# Mutating a minibinder against a Schaalia protein-tyrosine-phosphatase

The surface this binder covers on the Schaalia protein-tyrosine-phosphatase is mostly loop. One loop presents neighbouring glutamates and leads toward a pair of helical arginines, while another presents a tryptophan beside a tyrosine. All structures and binding outcomes here are computed predictions, with nothing measured in an assay.

Target sequence: MTFRILMVCTGNICRSTMAHQVLQQALTDLRRDGENLDVVVDSAGVSNEEQGNPIDRRAARVLRDAGYTVHPHSARQIRPHEVGDWDLILAMTGHHRSNLVRLADMAGVERLENGEVGDRSTVDIRMFRSFDPHSSAGDMDVPDPWYGGHEDFLDTLDVVERATPQIIDHIRQALNR

Starting 65-residue binder: QYTPEQDAALKARYPKLSPEQRLRLGMYQIWLEEANRGGPEEERREIAQKLEIFKANLRAKGLIP

Structure prediction before any mutation:
Amino acid sequence: MTFRILMVCTGNICRSTMAHQVLQQALTDLRRDGENLDVVVDSAGVSNEEQGNPIDRRAARVLRDAGYTVHPHSARQIRPHEVGDWDLILAMTGHHRSNLVRLADMAGVERLENGEVGDRSTVDIRMFRSFDPHSSAGDMDVPDPWYGGHEDFLDTLDVVERATPQIIDHIRQALNR
Amino acid sequence: QYTPEQDAALKARYPKLSPEQRLRLGMYQIWLEEANRGGPEEERREIAQKLEIFKANLRAKGLIP
């Protein structure tokens, strides 16, 4: 059974794209060490304003400086009927999560509630930072680095790197069922 | 730096844009102007291409001509 995970932000050129690239590298590294997780990772935005654009050059810079291979990317908007194709969707902010919940409701897609385990065509829509050990109830958003500078992209990478081991553990548990 | 005067001009020219859409459009224009004054040709080309794609997406939504 393939586990399908989607990272979602607004424009799909910064936060969701960075999270996608980091998780994909971690999965590649695990495969090299003999652990083959059957996982599909992708990313999308809730808007189409950046559709067709590559990863933000500042995001690519911090990824490359940290040793990641930056793969080609073309920004895209999530489609309403696509929501049900994913096992887990990770929203960068509460606004993104609310948007995704509305899309799932409009499409008639059943959702998991507060960490419940689904057994059918259900999707788990969570905050990305629910996997960040440093998060708290009032601090679950990944701020948009687009309006900022280099330090804002480093902060985003730090959040993504903190969350990634926990996401991998979640995937392991899901695949072991 | 994006100014209130630049925002007012964009609002007058593109009245259907939201404040955030005007800000992003204005920031791309400023970055392109800065790149045109000096810097790597690759960076200028990339910013120009992203701006044109961003505008094309707004146009497809009927938000600009």
């Amino acid at each position: 059974m393939t586990f399908r995970i989607l990272m979602v932000c607004t424009g799909n050129i910064c936060r969701s794209t960075m999270a996608h690239q980091v998780l994909q590298q971690a999965l590649t590294d695990l495969r090299r060490d003999g652990e083959n997780l059957d996982v599909v990772v992708d990313s999308a935005g809730v808007s189409n304003e950046e559709q067709g654009n590559p990863i933000d050059r500042r995001a690519a810079r911090v990824l490359r400086d940290a040793g990641y291979t930056v793969h080609p990317h073309s920004a895209r908007q999530i489609r309403p009927h696509e929501v049900g194709d994913w096992d887990l969707i990770l929203a960068m902010t509460g606004h993104h999560r609310s948007n995704l919940v509305r899309l799932a409701d409009m499409a008639g897609v059943e959702r998991l509630e507060n960490g419940e385990v689904g057994d059918r065509s259900t999707v788990d829509i969570r905050m990305f930072r629910s996997f960040d050990p440093h998060s708290s109830a009032g601090d679950m958003d990944v701020p948009d680095p687009w309006y900022g500078g280099h330090e804002d992209f480093l902060d985003t990478l730090d959040v993504v790197e903190r969350a990634t081991p926990q996401i991998i553990d979640h995937i392991r548990q899901a695949l072991n069922r | 730096q994006y100014t209130p005067e630049q925002d007012a001009a964009l609002k007058a020219r593109y009245p259907k844009l939201s404040p955030e859409q005007r800000l992003r459009l204005g920031m791309y224009q400023i970055w392109l102007e800065e790149a045109n004054r000096g810097g790597p040709e690759e960076e200028r080309r990339e910013i120009a291409q992203k701006l044109e794609i961003f505008k094309a997406n707004l146009r497809a939504k009927g938000l600009i001509p």

The binder's second helix lies against target Trp146 and Tyr147 and reaches the glutamates, Glu49 and Glu50. Its third helix follows the target from Asn48 to Arg57. Each step mutates the best design so far.

## Around the glutamate loop

Step 1 pairs Tyr28Trp with Leu58Lys, and predicted affinity stands below that of the starting design. Binder Tyr28, on the second helix, hydrogen bonds to target Glu50 and rests against Trp146, while binder Leu58, on the third, touches target Glu49. The variant has no reliable pose. Tryptophan is bulkier and lacks the hydroxyl, which may matter, but either mutation could be responsible.

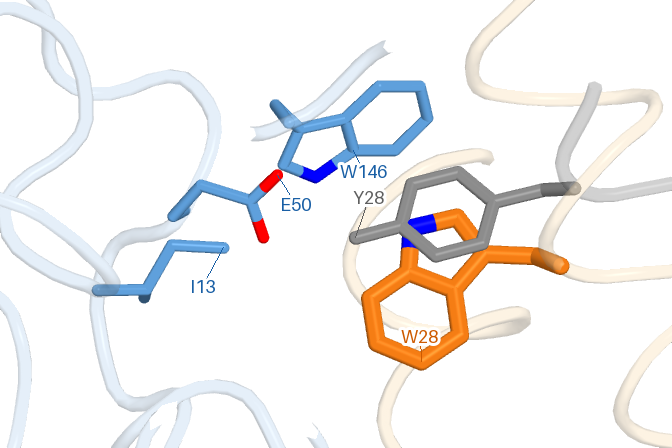
Tyr28Trp near target Ile13, Glu50 and Trp146, with the old side chain gray, the new one orange and target residues blue. These views use one predicted model apiece and draw its polar contacts as dashes; the text counts only contacts that most of the models share.

Step 2 evaluates Ile53Leu with Phe54Tyr, and this binder is predicted to bind more weakly than the start. On the third helix, Ile53 originally meets target Asn53, and Phe54 lies against target Glu49 and Glu50. Moving a branch and adding a hydroxyl look conservative, yet together they leave the binder's placement uncertain.

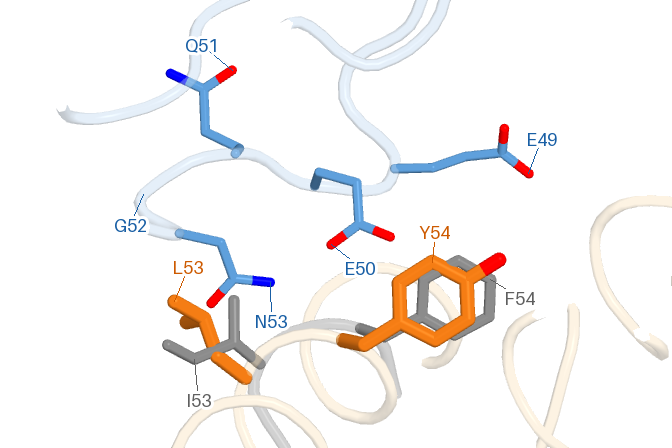
Ile53Leu and Phe54Tyr beside the target stretch from Glu49 to Asn53.

## Facing the target's aromatic pair

Step 3, the Met27His variant, is a keeper, predicted to bind the target better. Methionine at this second-helix position touches target Trp146, whereas histidine reaches both Trp146 and Tyr147. A flat ring plausibly fits the aromatic pair better than a flexible chain does. Elsewhere, binder Glu43 gains packing against target Arg57. His27 is carried forward.

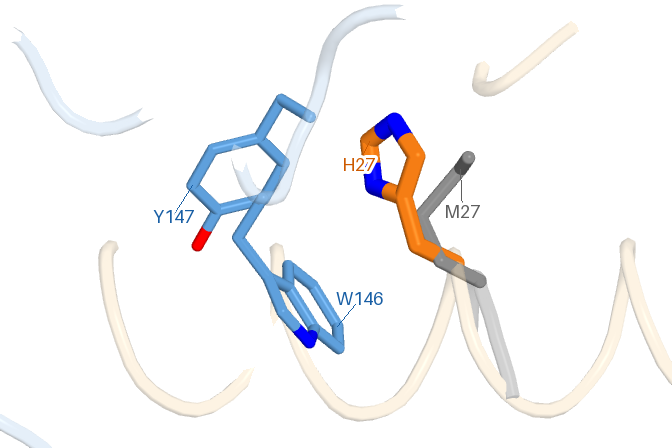
Met27His beside target Trp146 and Tyr147.

Step 4 is Glu20Leu, which, per the model, probably impairs recognition of the target severely. Binder Glu20 hydrogen bonds to target Tyr147 but also sits near the like-charged Asp144. Leucine would remove both the repulsion and the hydrogen bond, and no dependable pose emerges. The polar contact may be worth more than the repulsion costs.

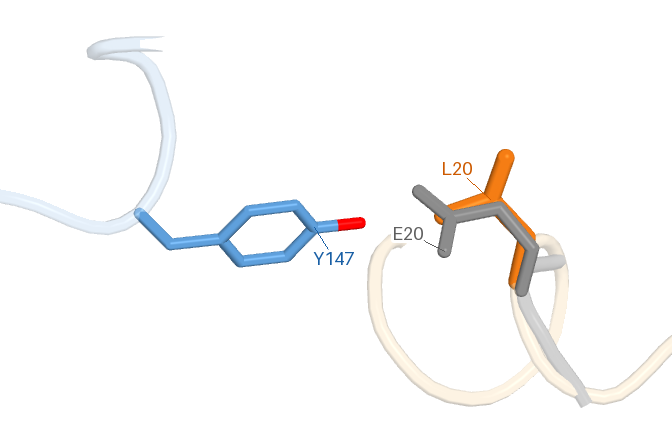
Glu20Leu near target Tyr147, with the variant laid onto the earlier design's pose.

Step 5 combines Arg24Pro and Tyr28His, and the modelled grip on the target is looser than before. Binder Arg24 normally forms a salt bridge with target Glu50 and lies against Trp146 and Tyr147, while binder Tyr28 hydrogen bonds to the same glutamate. The variant docks differently, with Pro24 on target Ala107 and Gly108, and His28 on Ala107. Losing both partners of Glu50, along with proline's tendency to disrupt helices, could explain the move.

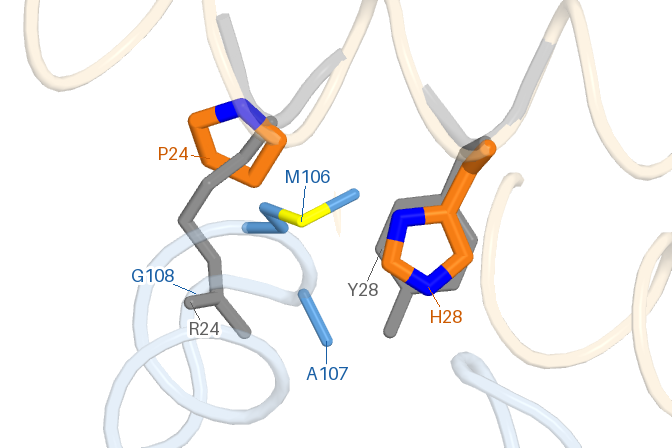
Arg24Pro and Tyr28His near target Met106, Ala107 and Gly108, with the old binder laid onto the new pose.

## The edges of the interface

Step 6 makes Glu46Lys, predicted to be a far worse binder than the best design so far. Binder Glu46, on the third helix, rests against target Arg57. The variant cannot be placed reliably, but a positive charge beside that arginine is a likely source of repulsion.

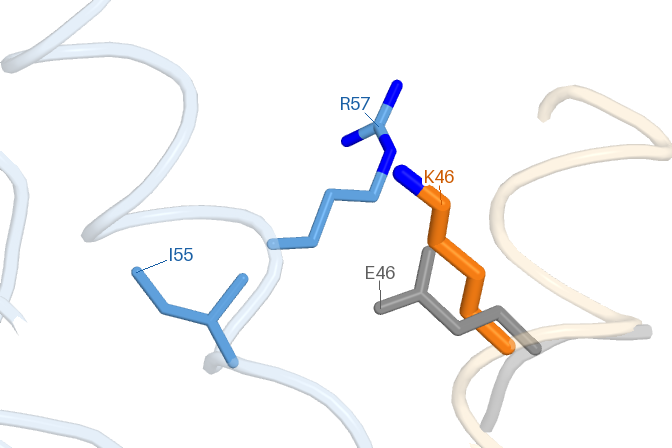
Glu46Lys near target Ile55 and Arg57, with the variant laid onto the earlier design's pose.

Step 7 brings Leu23Ala and Asn36Ser, and computed affinity stands above that of the best design so far. Both lie on the second helix. Alanine touches target Tyr147 just as leucine does, and binder position 36 has no steady target contact before or after. The contacts do not explain the gain. Both mutations are carried forward alongside His27.

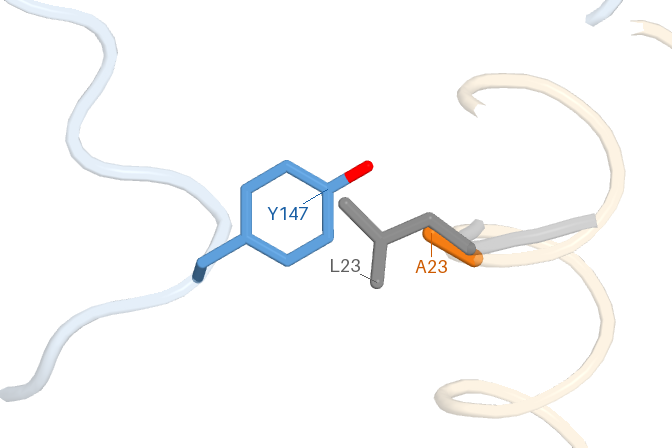
Leu23Ala beside target Tyr147.

## Between the glutamates and the tryptophan

Step 8 evaluates Arg24Tyr, and this binder is predicted to bind far more weakly than the best design so far. In that design, Arg24 forms salt bridges with target Glu50 and Asp144 while lying against Trp146 and Tyr147. Tyrosine offers a flat surface but no positive charge, and no trustworthy pose results. Packing alone seems insufficient between these acidic residues.

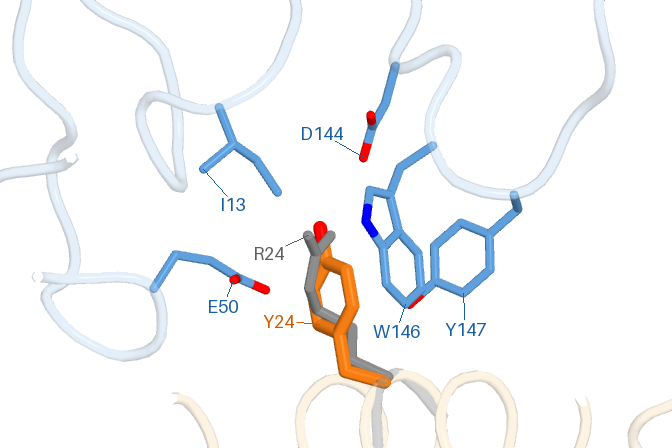
Arg24Tyr, laid onto the earlier design's pose, among target Ile13, Glu50, Asp144, Trp146 and Tyr147.

Step 9, the Tyr28Asn variant, is one to drop, with much worse predicted binding. Asparagine can hydrogen bond, but it is probably too short to reach target Glu50 and cover Trp146 as tyrosine does. Its own contacts remain unresolved.

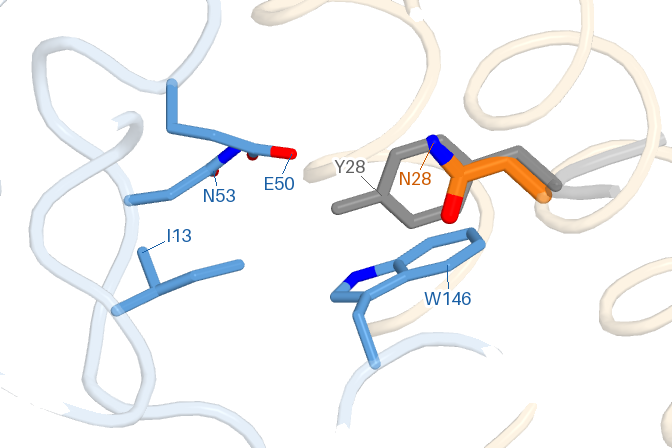
Tyr28Asn near target Ile13, Glu50, Asn53 and Trp146.

Step 10 joins Tyr28Met with Lys61Ser, which, per the model, probably impairs recognition greatly. Methionine cannot reproduce tyrosine's hydrogen bond to target Glu50. Binder Lys61, on the third helix, hydrogen bonds to target Asn48 and forms a salt bridge with Glu49, which serine cannot do. No clear pose emerges, and either loss could contribute.

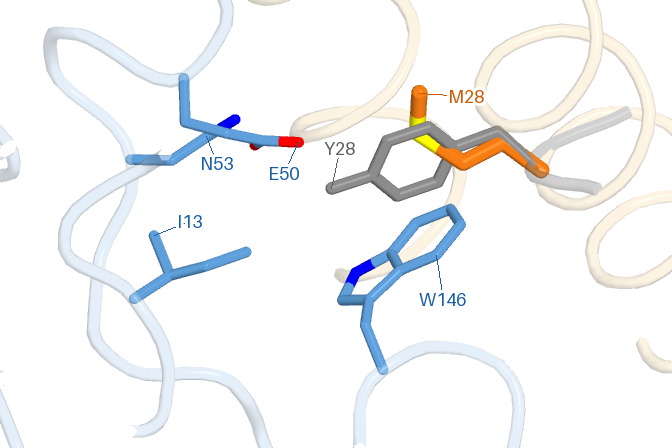
Tyr28Met, laid onto the earlier design's pose, near target Ile13, Glu50, Asn53 and Trp146.

Step 11 combines Arg24Ser and Phe54Trp, and the predicted grip is far looser than before. Serine gives up arginine's salt bridges and its reach to the aromatic pair, while tryptophan may crowd target Glu49 and Glu50. The docking is uncertain, and the two effects cannot be separated.

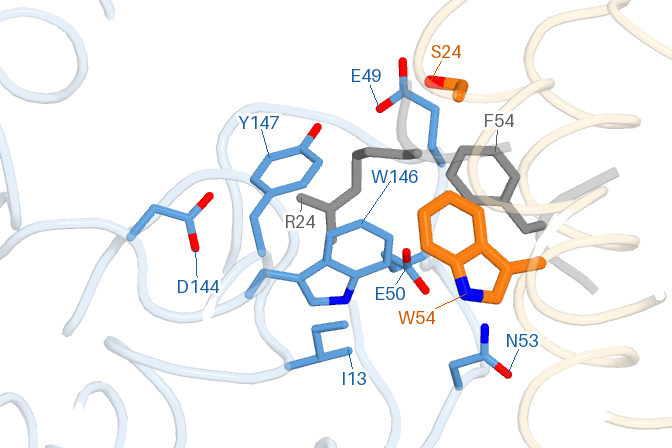
Arg24Ser and Phe54Trp, laid onto the earlier design's pose, near target Glu49, Glu50, Asp144, Trp146 and Tyr147.

Step 12 makes Tyr28Arg with Lys61Gln, modelled as a far worse binder than the best design so far. Arginine could in principle pair with target Glu50, but no reliable structure supports that. The variant loses both the ring against target Trp146 and the charge facing Glu49, and either might account for the result.

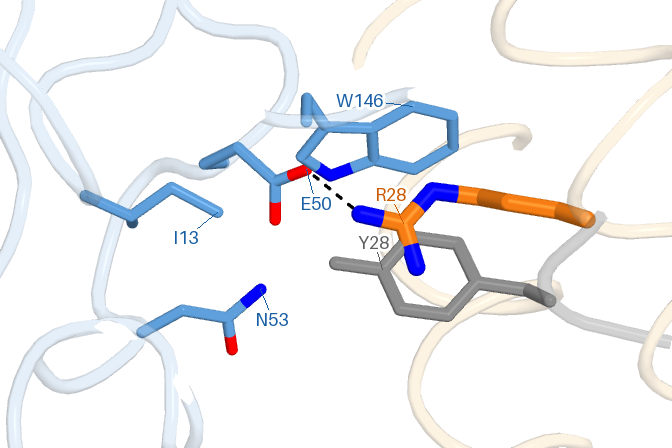
Tyr28Arg near target Ile13, Glu50, Asn53 and Trp146.

Step 13 pairs Tyr28Phe with Phe54Lys, and expected affinity stands far below that of the best design so far. Phenylalanine keeps the ring but lacks the hydroxyl that bonds to target Glu50, while lysine replaces the ring lying on the glutamates. With two mutations and no settled pose, this does not isolate the hydroxyl's value.

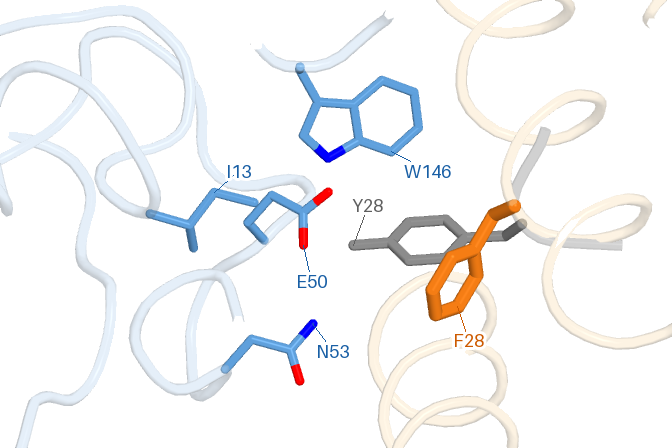
Tyr28Phe, laid onto the earlier design's pose, near target Ile13, Glu50, Asn53 and Trp146.

Step 14 evaluates Phe54Met alone, and this binder is predicted to bind far more weakly. Methionine is also hydrophobic, yet the variant has no convincing placement. The rigid phenyl face probably covers the carbon portions of target Glu49 and Glu50 in a way a flexible chain cannot.

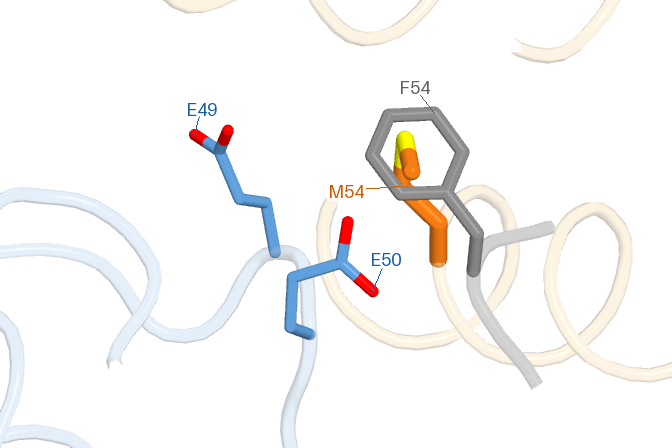
Phe54Met beside target Glu49 and Glu50.

Step 15, the Phe54Arg variant, is another to drop, computed to bind much worse. A positive charge beside target Glu49 and Glu50 sounds attractive, but it yields no dependable pose. Together with the methionine result, this suggests the site depends on shape more than on opposite charge.

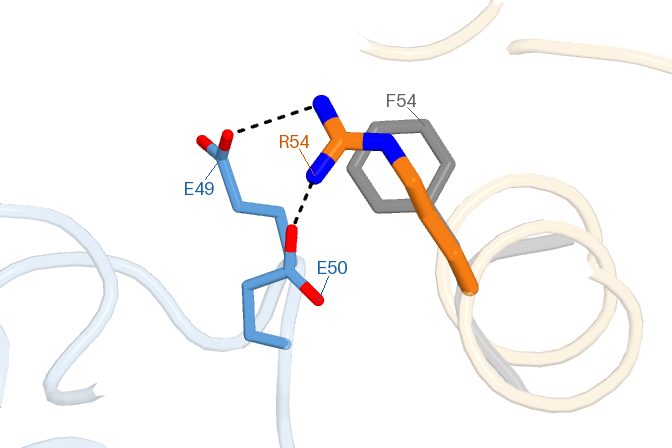
Phe54Arg beside target Glu49 and Glu50.

## From the loop toward the arginines

Step 16 introduces Trp31Met and Ile53Tyr, which, per the model, probably weaken recognition sharply. Binder Trp31, on the second helix, spans target Arg58 and Trp146, and binder Ile53 touches target Asn53. Methionine may cover too little, or tyrosine may be too bulky, but the predicted complex is too uncertain to tell.

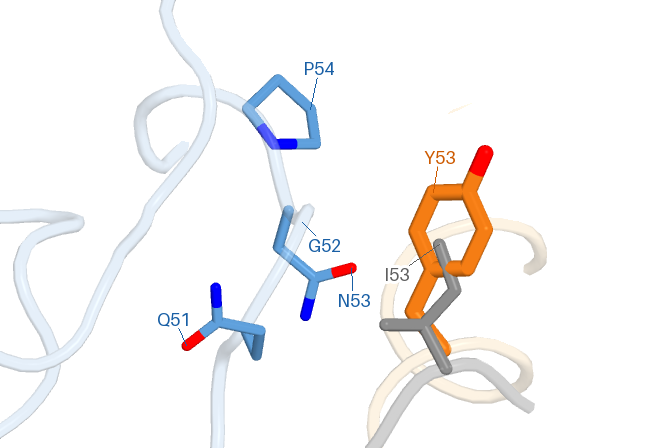
Ile53Tyr beside target Gln51, Gly52, Asn53 and Pro54.

Step 17 is Lys50His, and the modelled grip is far tighter than before. At this third-helix position, both side chains lie against target Asn53 and Pro54, and the binder backbone hydrogen bonds to Asn53. Lysine also bonds to the target backbone at Ile55, whereas histidine does so at Pro54, and binder Ile53 gains contact with target Gly52. The compact ring may let the helix settle more snugly on the loop. His50 is carried forward.

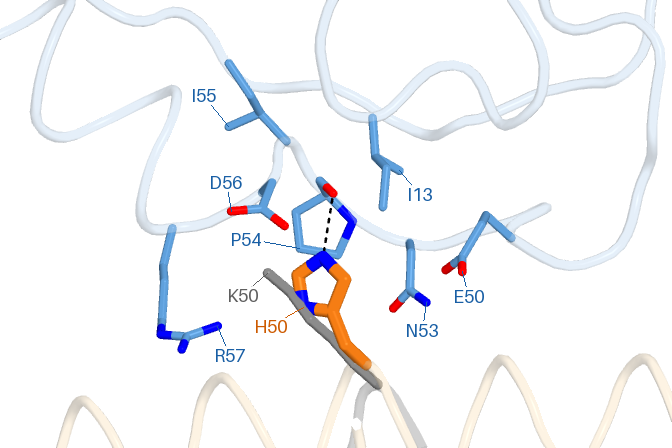
Lys50His among target Ile13, Glu50 and the stretch from Asn53 to Arg57.

## Beside the target's tyrosine

Step 18 makes Ala23Leu, predicted to be about as good a binder as the best design so far. Either side chain touches target Tyr147, and alanine stays. This reversal cautions against crediting alanine for the gain in step 7, although it does not establish Ser36 as the cause, since the binder now also carries His50.

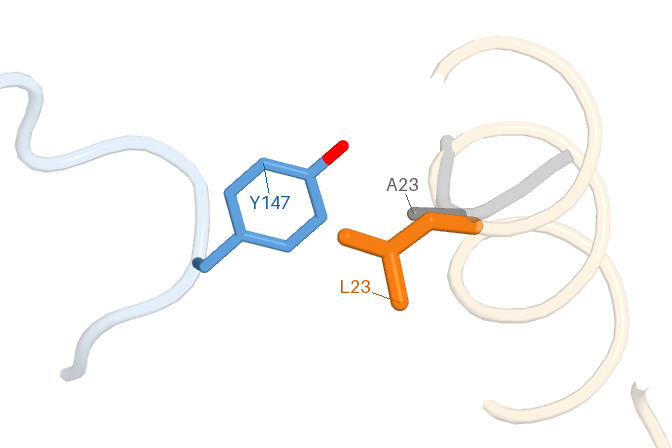
Ala23Leu beside target Tyr147.

## The whole interface

The best design overall comes from step 17. It carries Leu23Ala, Met27His, Asn36Ser and Lys50His, has a confidently modelled interface, and is predicted to bind far better than the start.

Final sequence: QYTPEQDAALKARYPKLSPEQRARLGHYQIWLEEASRGGPEEERREIAQHLEIFKANLRAKGLIP

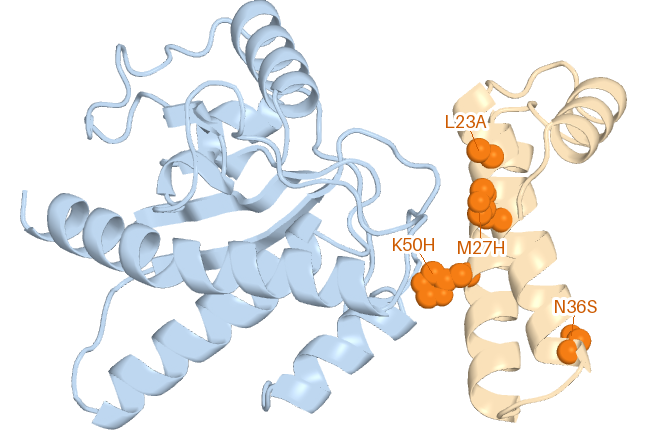
The final complex, with the target pale blue, the binder pale orange and the side chains that differ from the start as orange spheres.

The predictions favor a binder that surrounds the target's glutamates with both polar partners and packing. Binder Arg24 and Tyr28 each link target Glu50 to Trp146. Target Glu49 receives polar contacts from binder Gln21 and Lys61 and packing from Phe54 and Leu58, while binder Asn57 hydrogen bonds to the loop's backbone.

Around that centre, they favor rings: binder His27 against the aromatic pair, Trp31 against target Arg58 and Trp146, and His50 against target Asn53 and Pro54. Binder Glu43 and Glu46 supply acidic side chains beside target Arg57, and binder position 23 accepts alanine or leucine.

They disfavor lysine at binder position 46 and leucine at 20, even though Glu20 is not among the final contacts. Above all, they argue for keeping binder Arg24, Tyr28 and Phe54, since every variant that replaces one of them, alone or with another mutation, has weaker predicted binding.